# Minibinder variants against a bacterial acylphosphatase

A helix-borne tyrosine, next to a glycine-rich loop, is the landmark of this site on bacterial acylphosphatase. Several arginines lie around it, and a 92-residue minibinder meets the surface with its strands and loops. All structures and binding effects described here come from computation and have not been measured in the laboratory.

Target sequence: MRTRQIRVMGRVQGVGYRYALRDEARRLGVAGWVRNCSDGSVEALLQGDAAVLEALIAWARRGPRLAQVDELRDEPPQAHDDRPYAGFEIWPSA

Starting binder: GKLKKMKLKHLILEVWKNLDGGFLFTIEFKDKKIAEKSYELLKEKLKEKGLNLKVELQHDEGDDKYRINIEVKDEKLVDVVIDIIKEVDKEN

This is the structural model for those sequences.
């Protein structure tokens, strides 16, 4: 099991991105969360098998139809994110 | 990318240029009633100008915001649509 945290920049809020990412994560069996950030980005924590995480991140670079992803970058997970998550949920905006 | 961001009295408007050559207007509201009224007014004003544009109202439950998306293909219409949105904001 691997844990990755990503930040997605571009036209990614108000276009259904979080909901589409949640649906794709659940389809692939990836656990974690996704949320909007006040700077206009979307932030997500992804837990799963390495191959499955790469599949989800490849999808995340495109997103749903109205999204336009300018950049997706890895960020170091916070220390308290070592714990396993169950399922994949949308979190309150930060 | 994003061409313009405007904060009006009741809404925040962003205008984006699509990779495929069109444009997307994204309009954000905090208030449900203002968003619903604005949606109906916007459709009415577009019809009055003979514009057949795709307009969608969405409630984003994750951040409890209401958003209107407008797809525009013709660059010559960008300022026309901006002016209509300003009229809608003033009528709230």
């Amino acid at each position: 099991m691997r844990t990755r945290q990503i930040r997605v920049m571009g036209r990614v809020q108000g276009v259904g991105y979080r909901y589409a990412l949640r649906d794709e994560a659940r389809r692939l069996g990836v656990a974690g969360w996704v949320r909007n950030c006040s700077d206009g980005s979307v932030e997500a924590l992804l837990q799963g098998d390495a191959a499955v995480l790469e599949a989800l991140i490849a999808w995340a670079r495109r997103g749903p139809r109205l999204a336009q992803v300018d950049e997706l970058r890895d960020e170091p997970p916070q220390a308290h994110d070592d714990r396993p998550y169950a399922g994949f949920e949308i979190w309150p905006s930060a | 990318g994003k061409l313009k961001k405007m904060k009006l009295k009741h809404l925040i408007l962003e205008v984006w240029k699509n990779l495929d050559g069109g444009f997307l207007f994204t309009i954000e509201f905090k208030d449900k009633k203002i968003a619903e009224k604005s949606y109906e007014l916007l459709k009415e004003k577009l019809k009055e100008k003979g514009l057949n544009l795709k307009v969608e109202l969405q409630h984003d439950e994750g951040d409890d915001k209401y958003r209107i998306n407008i797809e525009v293909k013709d660059e010559k219409l960008v300022d026309v649509v901006i002016d209509i949105i300003k009229e809608v904001d003033k009528e709230n």

At the start, binder residues 60–63 gather around target Arg18, Tyr19 and Asn36. Binder residues 16–19 face target Gly10, Arg11 and Gln68, while the binder's fifth strand reaches target Gly14, Arg65 and Leu66. Each step makes one or more substitutions in the best design so far and is compared with that design.

## Step 1: R67Y

R67Y is predicted to boost binding greatly. Binder Arg67 rests against target Gly14, but its positive charge lies near target Arg18. Tyrosine keeps the glycine contact without the charge, so relief of repulsion is a likely explanation. Elsewhere, binder Leu19 now touches target Gln68, binder Glu56 pairs with target Arg65, and binder Asp63 hydrogen-bonds to target Ser93. The substitution is carried forward.

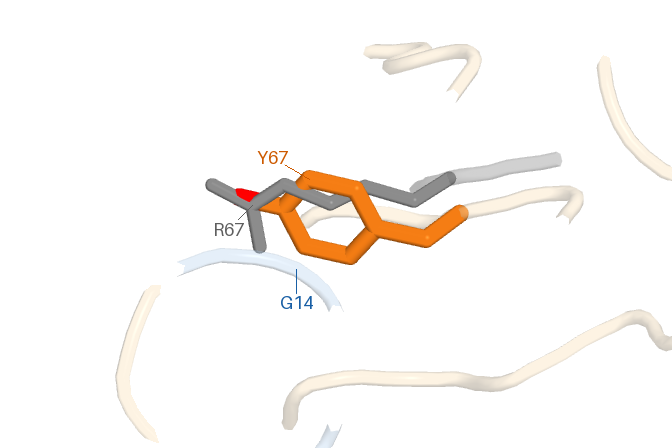
R67Y beside target Gly14, with the old side chain in gray, the new one in orange and the target in blue. Throughout, dashed lines are the polar contacts of just the one model drawn; the text follows the consensus of the predictions, so the two can differ.

## Step 2: K54Q

With K54Q, the modelled interaction stays about the same. Binder Lys54 sits in a loop near the like-charged target Arg65, whereas glutamine makes no lasting contact. This repulsion apparently costs little, perhaps because a loop lysine can move aside. Lys54 stays.

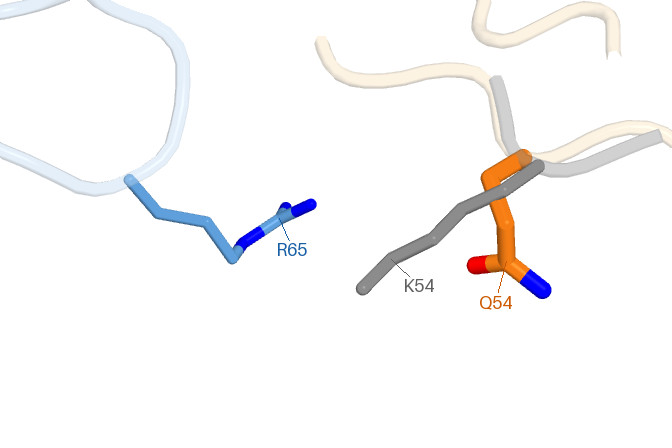
K54Q with target Arg65.

## Step 3: N18E/G62D

N18E/G62D is computed to be highly unfavorable. Beforehand, binder Asn18 hydrogen-bonds to target Arg11, and the backbone of binder Gly62 bonds to target Tyr19. The variant cannot be placed reliably on the target, so neither substitution can be singled out, and both are dropped. Adding acids near an arginine-rich surface is no guarantee of a better fit.

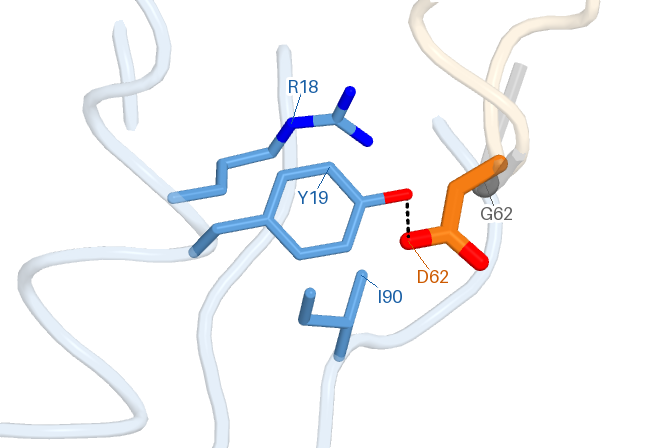
G62D with target Arg18, Tyr19 and Ile90.

## Step 4: L19K/Q58F

L19K/Q58F makes the modelled interaction stronger. On the binder's fourth strand, Gln58 only grazes target Val15 and Gly16, while phenylalanine lies against target Gly14, Gly16 and Tyr19. Glycines leave their backbone exposed, which plausibly suits a flat ring. Binder Lys19 keeps leucine's contacts with target Gln68 and adds a hydrogen bond to the backbone of target Val69. Either change could contribute, and both are kept.

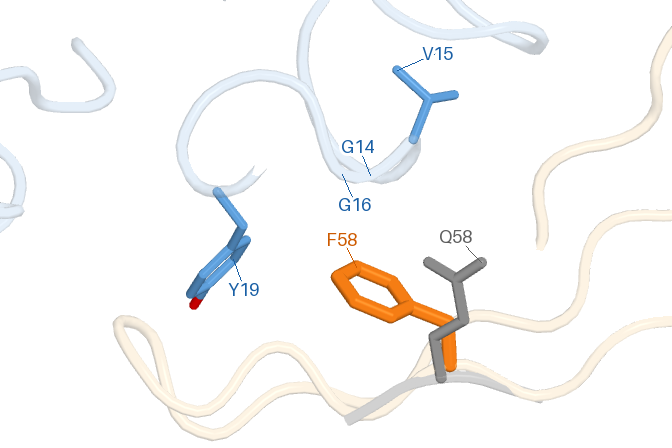
Q58F with target Gly14, Val15, Gly16 and Tyr19.

## Step 5: L24A/D60L/G62K

L24A/D60L/G62K is predicted to diminish binding sharply. Alanine shortens the binder side chain lying against target Arg11 and Leu66. Leucine cannot reproduce binder Asp60's salt bridge to target Arg18 or its side-chain hydrogen bond to target Tyr19, and binder Lys62 brings positive charge to the same area. All are plausible costs, but no dependable bound arrangement emerges to distinguish them. None is retained.

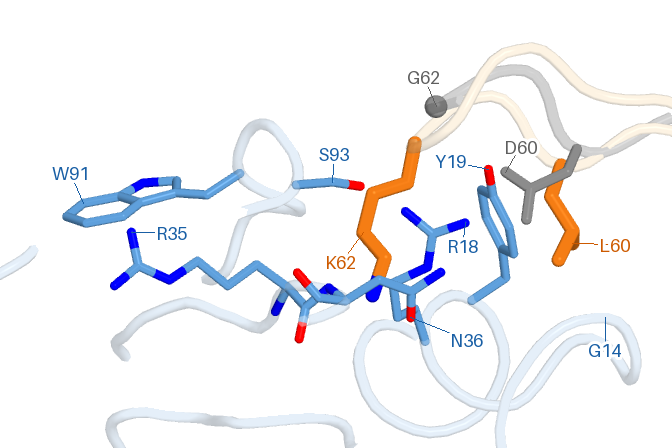
D60L and G62K laid onto the earlier design's pose, near target residues including Arg18, Tyr19 and Asn36.

## Step 6: L24E

After L24E, the modelled interaction gets much weaker. Leu24, on the binder's third strand, nestles against target Arg11 and Leu66. Glutamate forms a salt bridge with the arginine but leaves the leucine. Target Arg11 also trades its hydrogen bond with binder Asn18 for bonds to binder Thr26 and Asn69, and binder Glu71 loses touch with target Leu66. The new polar contacts seem a poor exchange for nonpolar packing, so Leu24 remains.

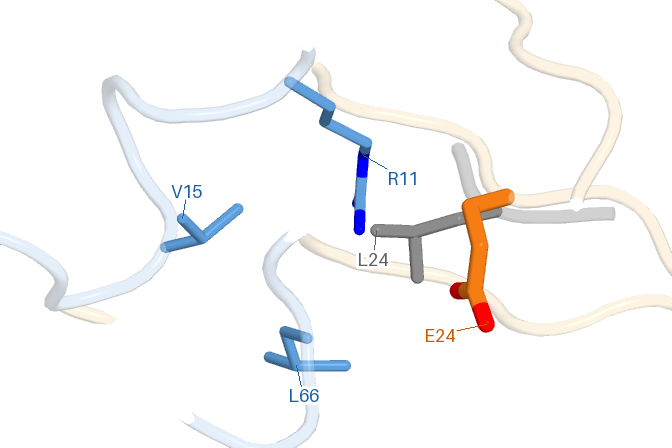
L24E with target Arg11, Val15 and Leu66.

## Step 7: F58L/E61P

The pair F58L/E61P is computed to be unfavorable. Binder Leu58 merely brushes target Gly16, where the ring covered target Gly14, Gly16 and Tyr19. Proline, which has no backbone NH, replaces binder Glu61's backbone hydrogen bond to target Tyr19 with simple packing. Binder Asp63 also loses its bond to target Ser93. Either substitution could be responsible, and both are discarded.

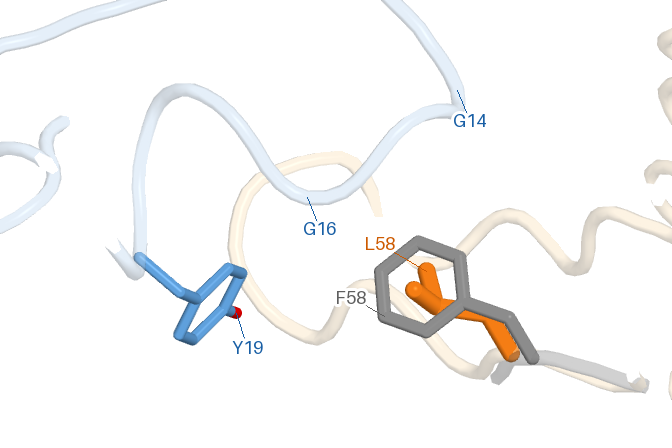
F58L with target Gly14, Gly16 and Tyr19.

## Step 8: K17P/N69P

K17P/N69P is predicted to diminish binding. Binder position 17 keeps its backbone bond to target Gln68. Binder position 69 still touches target Leu66 but loses its hydrogen bond to the backbone of target Gly14. Binder Phe58 also slips off the target's glycines, and binder Glu56 parts from target Arg65. Both prolines fall in strands and may distort the sheet. Neither is kept.

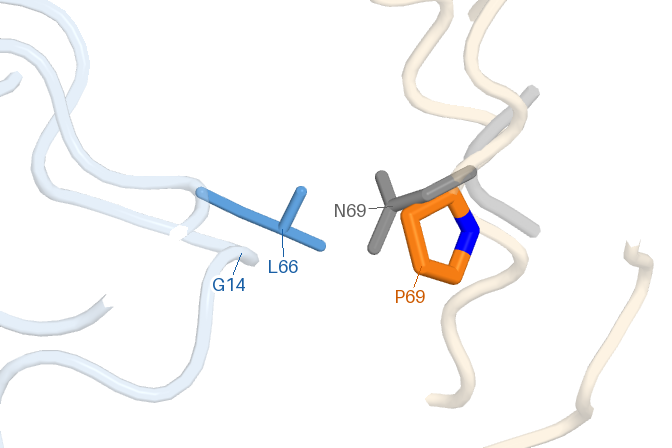
N69P with target Gly14 and Leu66.

## Step 9: G1M/K19R/G62A

G1M/K19R/G62A is computed to be favorable. Binder Arg19 preserves lysine's contacts and adds a salt bridge to target Asp70. Binder Ala62 keeps the backbone bond to target Tyr19 and may stiffen its loop, while binder residue 1 hardly reaches target Gln68 before or after. Contacts from binder Phe58 to target Gly14 and from binder Asp63 to target Asn36 are lost. All three substitutions go forward, with their individual shares unknown.

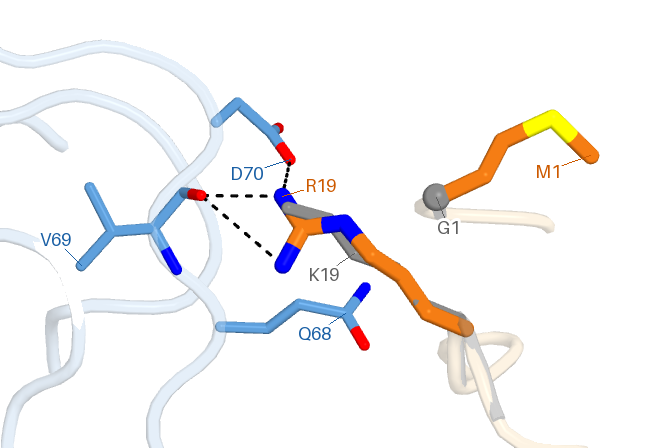
K19R and G1M with target Gln68, Val69 and Asp70.

## Step 10: L24V/E28Q

L24V/E28Q leaves predicted binding essentially unchanged. Binder Val24 still meets target Arg11 but falls short of target Leu66, and binder Phe58 regains target Gly14. Binder position 28 has no stable partner in either form. A smaller nonpolar residue thus appears tolerable at 24, suggesting that glutamate's cost in step 6 goes beyond losing the leucine contact. The pair is not adopted.

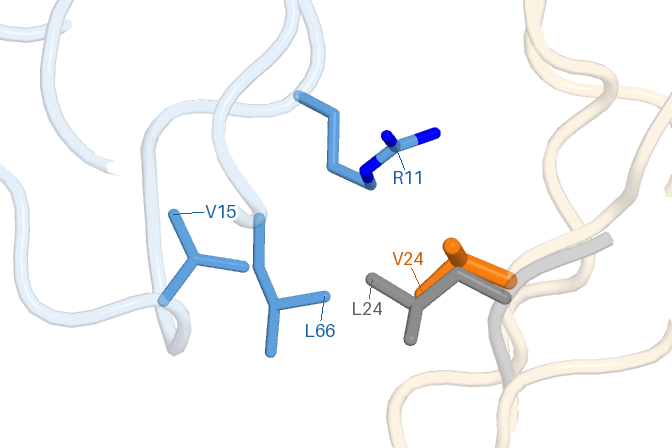
L24V with target Arg11, Val15 and Leu66.

## Step 11: K17R/K54I/E56K

K17R/K54I/E56K is computed to be roughly neutral. Binder Arg17 maintains the backbone bond to target Gln68. Target Arg65 loses both a like-charged neighbor, binder Lys54, and a salt-bridge partner, binder Glu56, and neither replacement engages the target. These effects may cancel, or each may be small. The best design so far is unchanged.

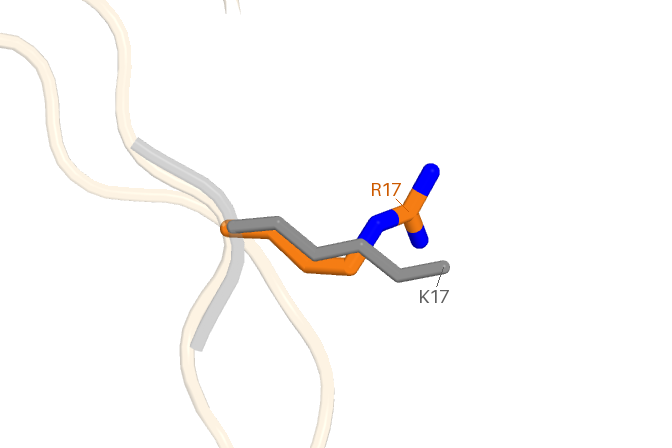
K17R, with no target residue close enough to be drawn.

## Step 12: F58H/A62E/D63E

With F58H/A62E/D63E, the modelled interaction gets weaker. The smaller, more polar histidine gives up binder Phe58's packing against target Gly16 and Tyr19. Binder Glu62 keeps its backbone bond and reaches target Ile90. Binder Glu63 hydrogen-bonds to target Asn36 and Ser93 but lacks the salt bridge that Asp63 by now makes with target Arg18. The losses probably outweigh the additions, and the set is dropped.

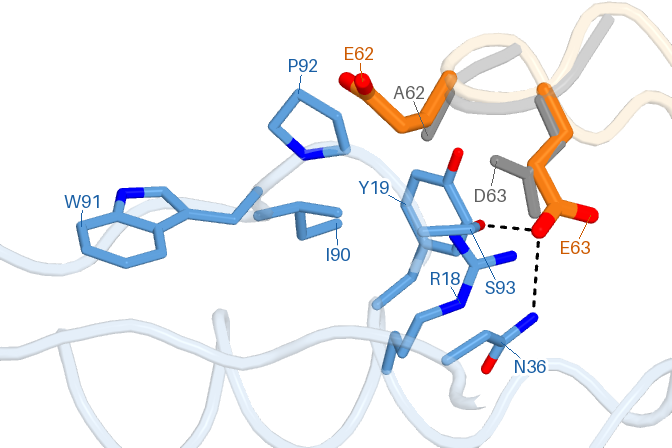
A62E and D63E among target residues including Arg18, Tyr19, Asn36, Ile90 and Ser93.

## Step 13: R19I

R19I has little effect on predicted binding. Isoleucine in this binder loop retains the backbone bond and packing with target Gln68, but loses arginine's links to target Val69 and Asp70. Those polar contacts therefore look dispensable, which hints that the gains in steps 4 and 9 owe more to the accompanying substitutions. Arg19 stays.

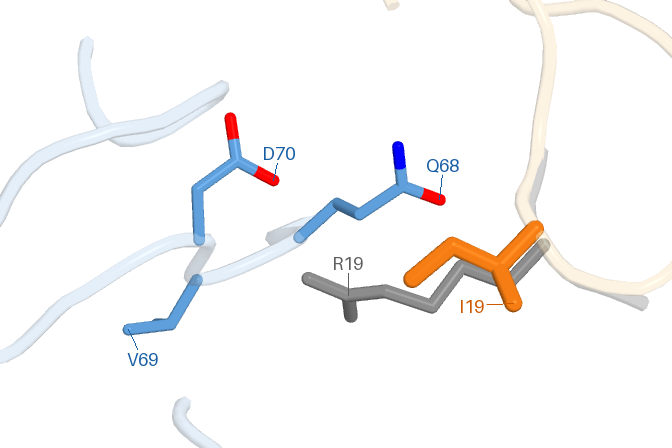
R19I with target Gln68, Val69 and Asp70.

## Step 14: K17I/A62G

K17I/A62G is computed to be unfavorable. Both binder positions keep their backbone bonds, to target Gln68 and Tyr19 respectively, and binder Asp63 gains a bond to target Asn36, so the contacts do not explain the result. A more flexible loop with glycine would fit step 9, but an effect of isoleucine cannot be excluded. Neither substitution is kept.

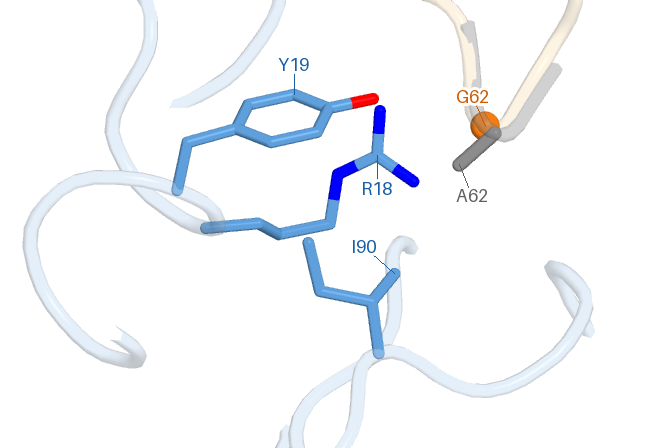
A62G with target Arg18, Tyr19 and Ile90.

## Step 15: E71N

After E71N, the modelled interaction holds about level. Glu71, on the binder's fifth strand, forms a salt bridge with target Arg65 and leans on target Leu66, whereas the shorter asparagine scarcely reaches either. As in steps 2 and 11, charge near this arginine seems to matter little. Glu71 is retained.

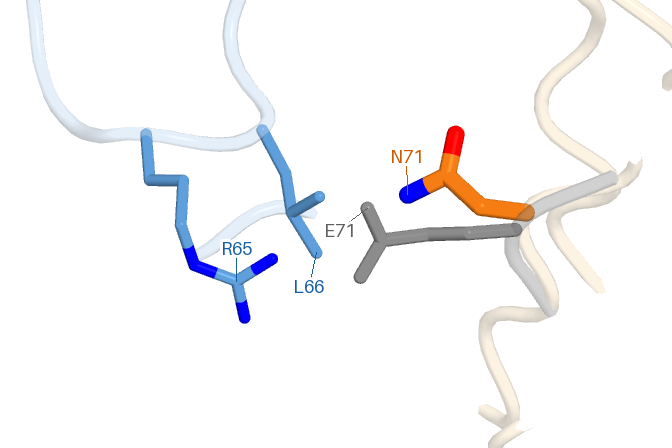
E71N with target Arg65 and Leu66.

## Step 16: D63Y/E71H

D63Y/E71H is predicted to diminish binding. Binder Tyr63 spreads over target Arg18, Asn36, Ile90, Pro92 and Ser93 and bonds to the backbone of target Asn36 and Trp91, but it forfeits aspartate's salt bridge to target Arg18. Binder His71 largely withdraws from target Arg65 and Leu66, and binder Asn69 loses its bond to target Gly14. A similar withdrawal was harmless in step 15, so position 63 is the likelier cause, though it is not isolated. Both substitutions are dropped.

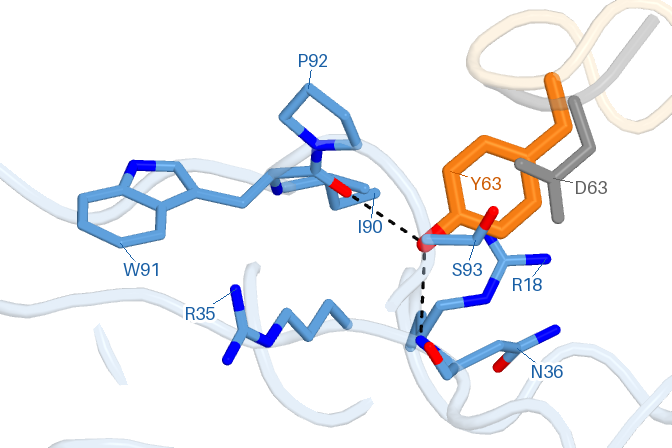
D63Y among target residues including Arg18, Asn36, Ile90, Trp91, Pro92 and Ser93.

## Step 17: L24D/F58L/A62W

L24D/F58L/A62W makes the modelled interaction far weaker. Binder Asp24 repeats the pattern of step 6, pairing with target Arg11 and leaving target Leu66, while binder Asn18 loses its bond to that arginine. Binder Leu58 touches target Val15 in place of Gly16 and Tyr19. Binder Trp62 adds packing against target Tyr19, Ile90, Trp91 and Pro92. The acid and the missing ring are plausible causes, although tryptophan's own effect is unknown. None is carried forward.

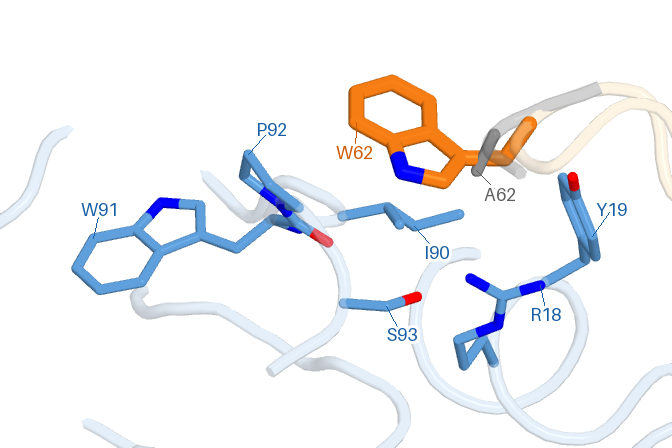
A62W with target Arg18, Tyr19, Ile90, Trp91, Pro92 and Ser93.

## The best design

The best design overall comes from step 9. It carries G1M/L19R/Q58F/G62A/R67Y and is predicted to bind far better than the start.

Final binder: MKLKKMKLKHLILEVWKNRDGGFLFTIEFKDKKIAEKSYELLKEKLKEKGLNLKVELFHDEADDKYYINIEVKDEKLVDVVIDIIKEVDKEN

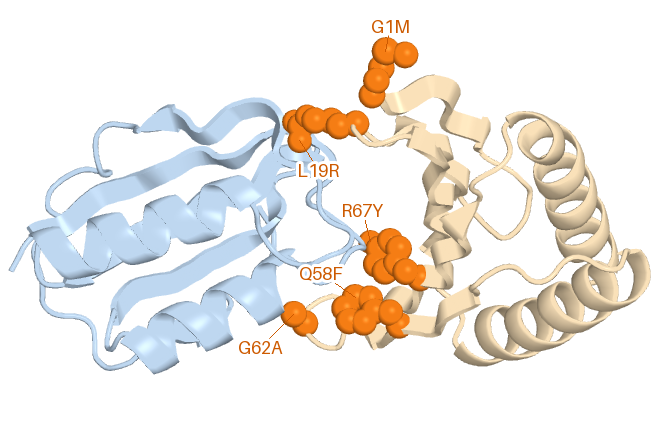
The final complex, with the target in pale blue, the binder in pale orange and side chains that differ from the start as orange spheres.

## What this target wants from a binder

The predictions favor uncharged aromatic rings over the target's glycine-rich loop. Tyrosine at binder position 67 is the clearest case, since it was tested alone. Phenylalanine at binder position 58, against target Gly16 and Tyr19, has consistent support, though only from combined substitutions. Binder position 24 is best kept nonpolar, as leucine or valine, against target Arg11.

Around target Arg18 and Tyr19, the favored binder has aspartates at 60 and 63, backbone hydrogen bonds from 61 and 62, and probably alanine at 62. It also keeps Trp16 and Asn18 against target Arg11, Asn69 bonded to target Gly14, and backbone bonds from 17 and 19 to target Gln68. The side chains at binder positions 19, 54 and 71 appear more forgiving.

The predictions argue against an acid at binder position 24 and positive charge near target Arg18, and less directly against prolines in the contacting strands. Extra contacts alone are a poor guide: several variants gain a salt bridge or broad packing and are still predicted to bind more weakly.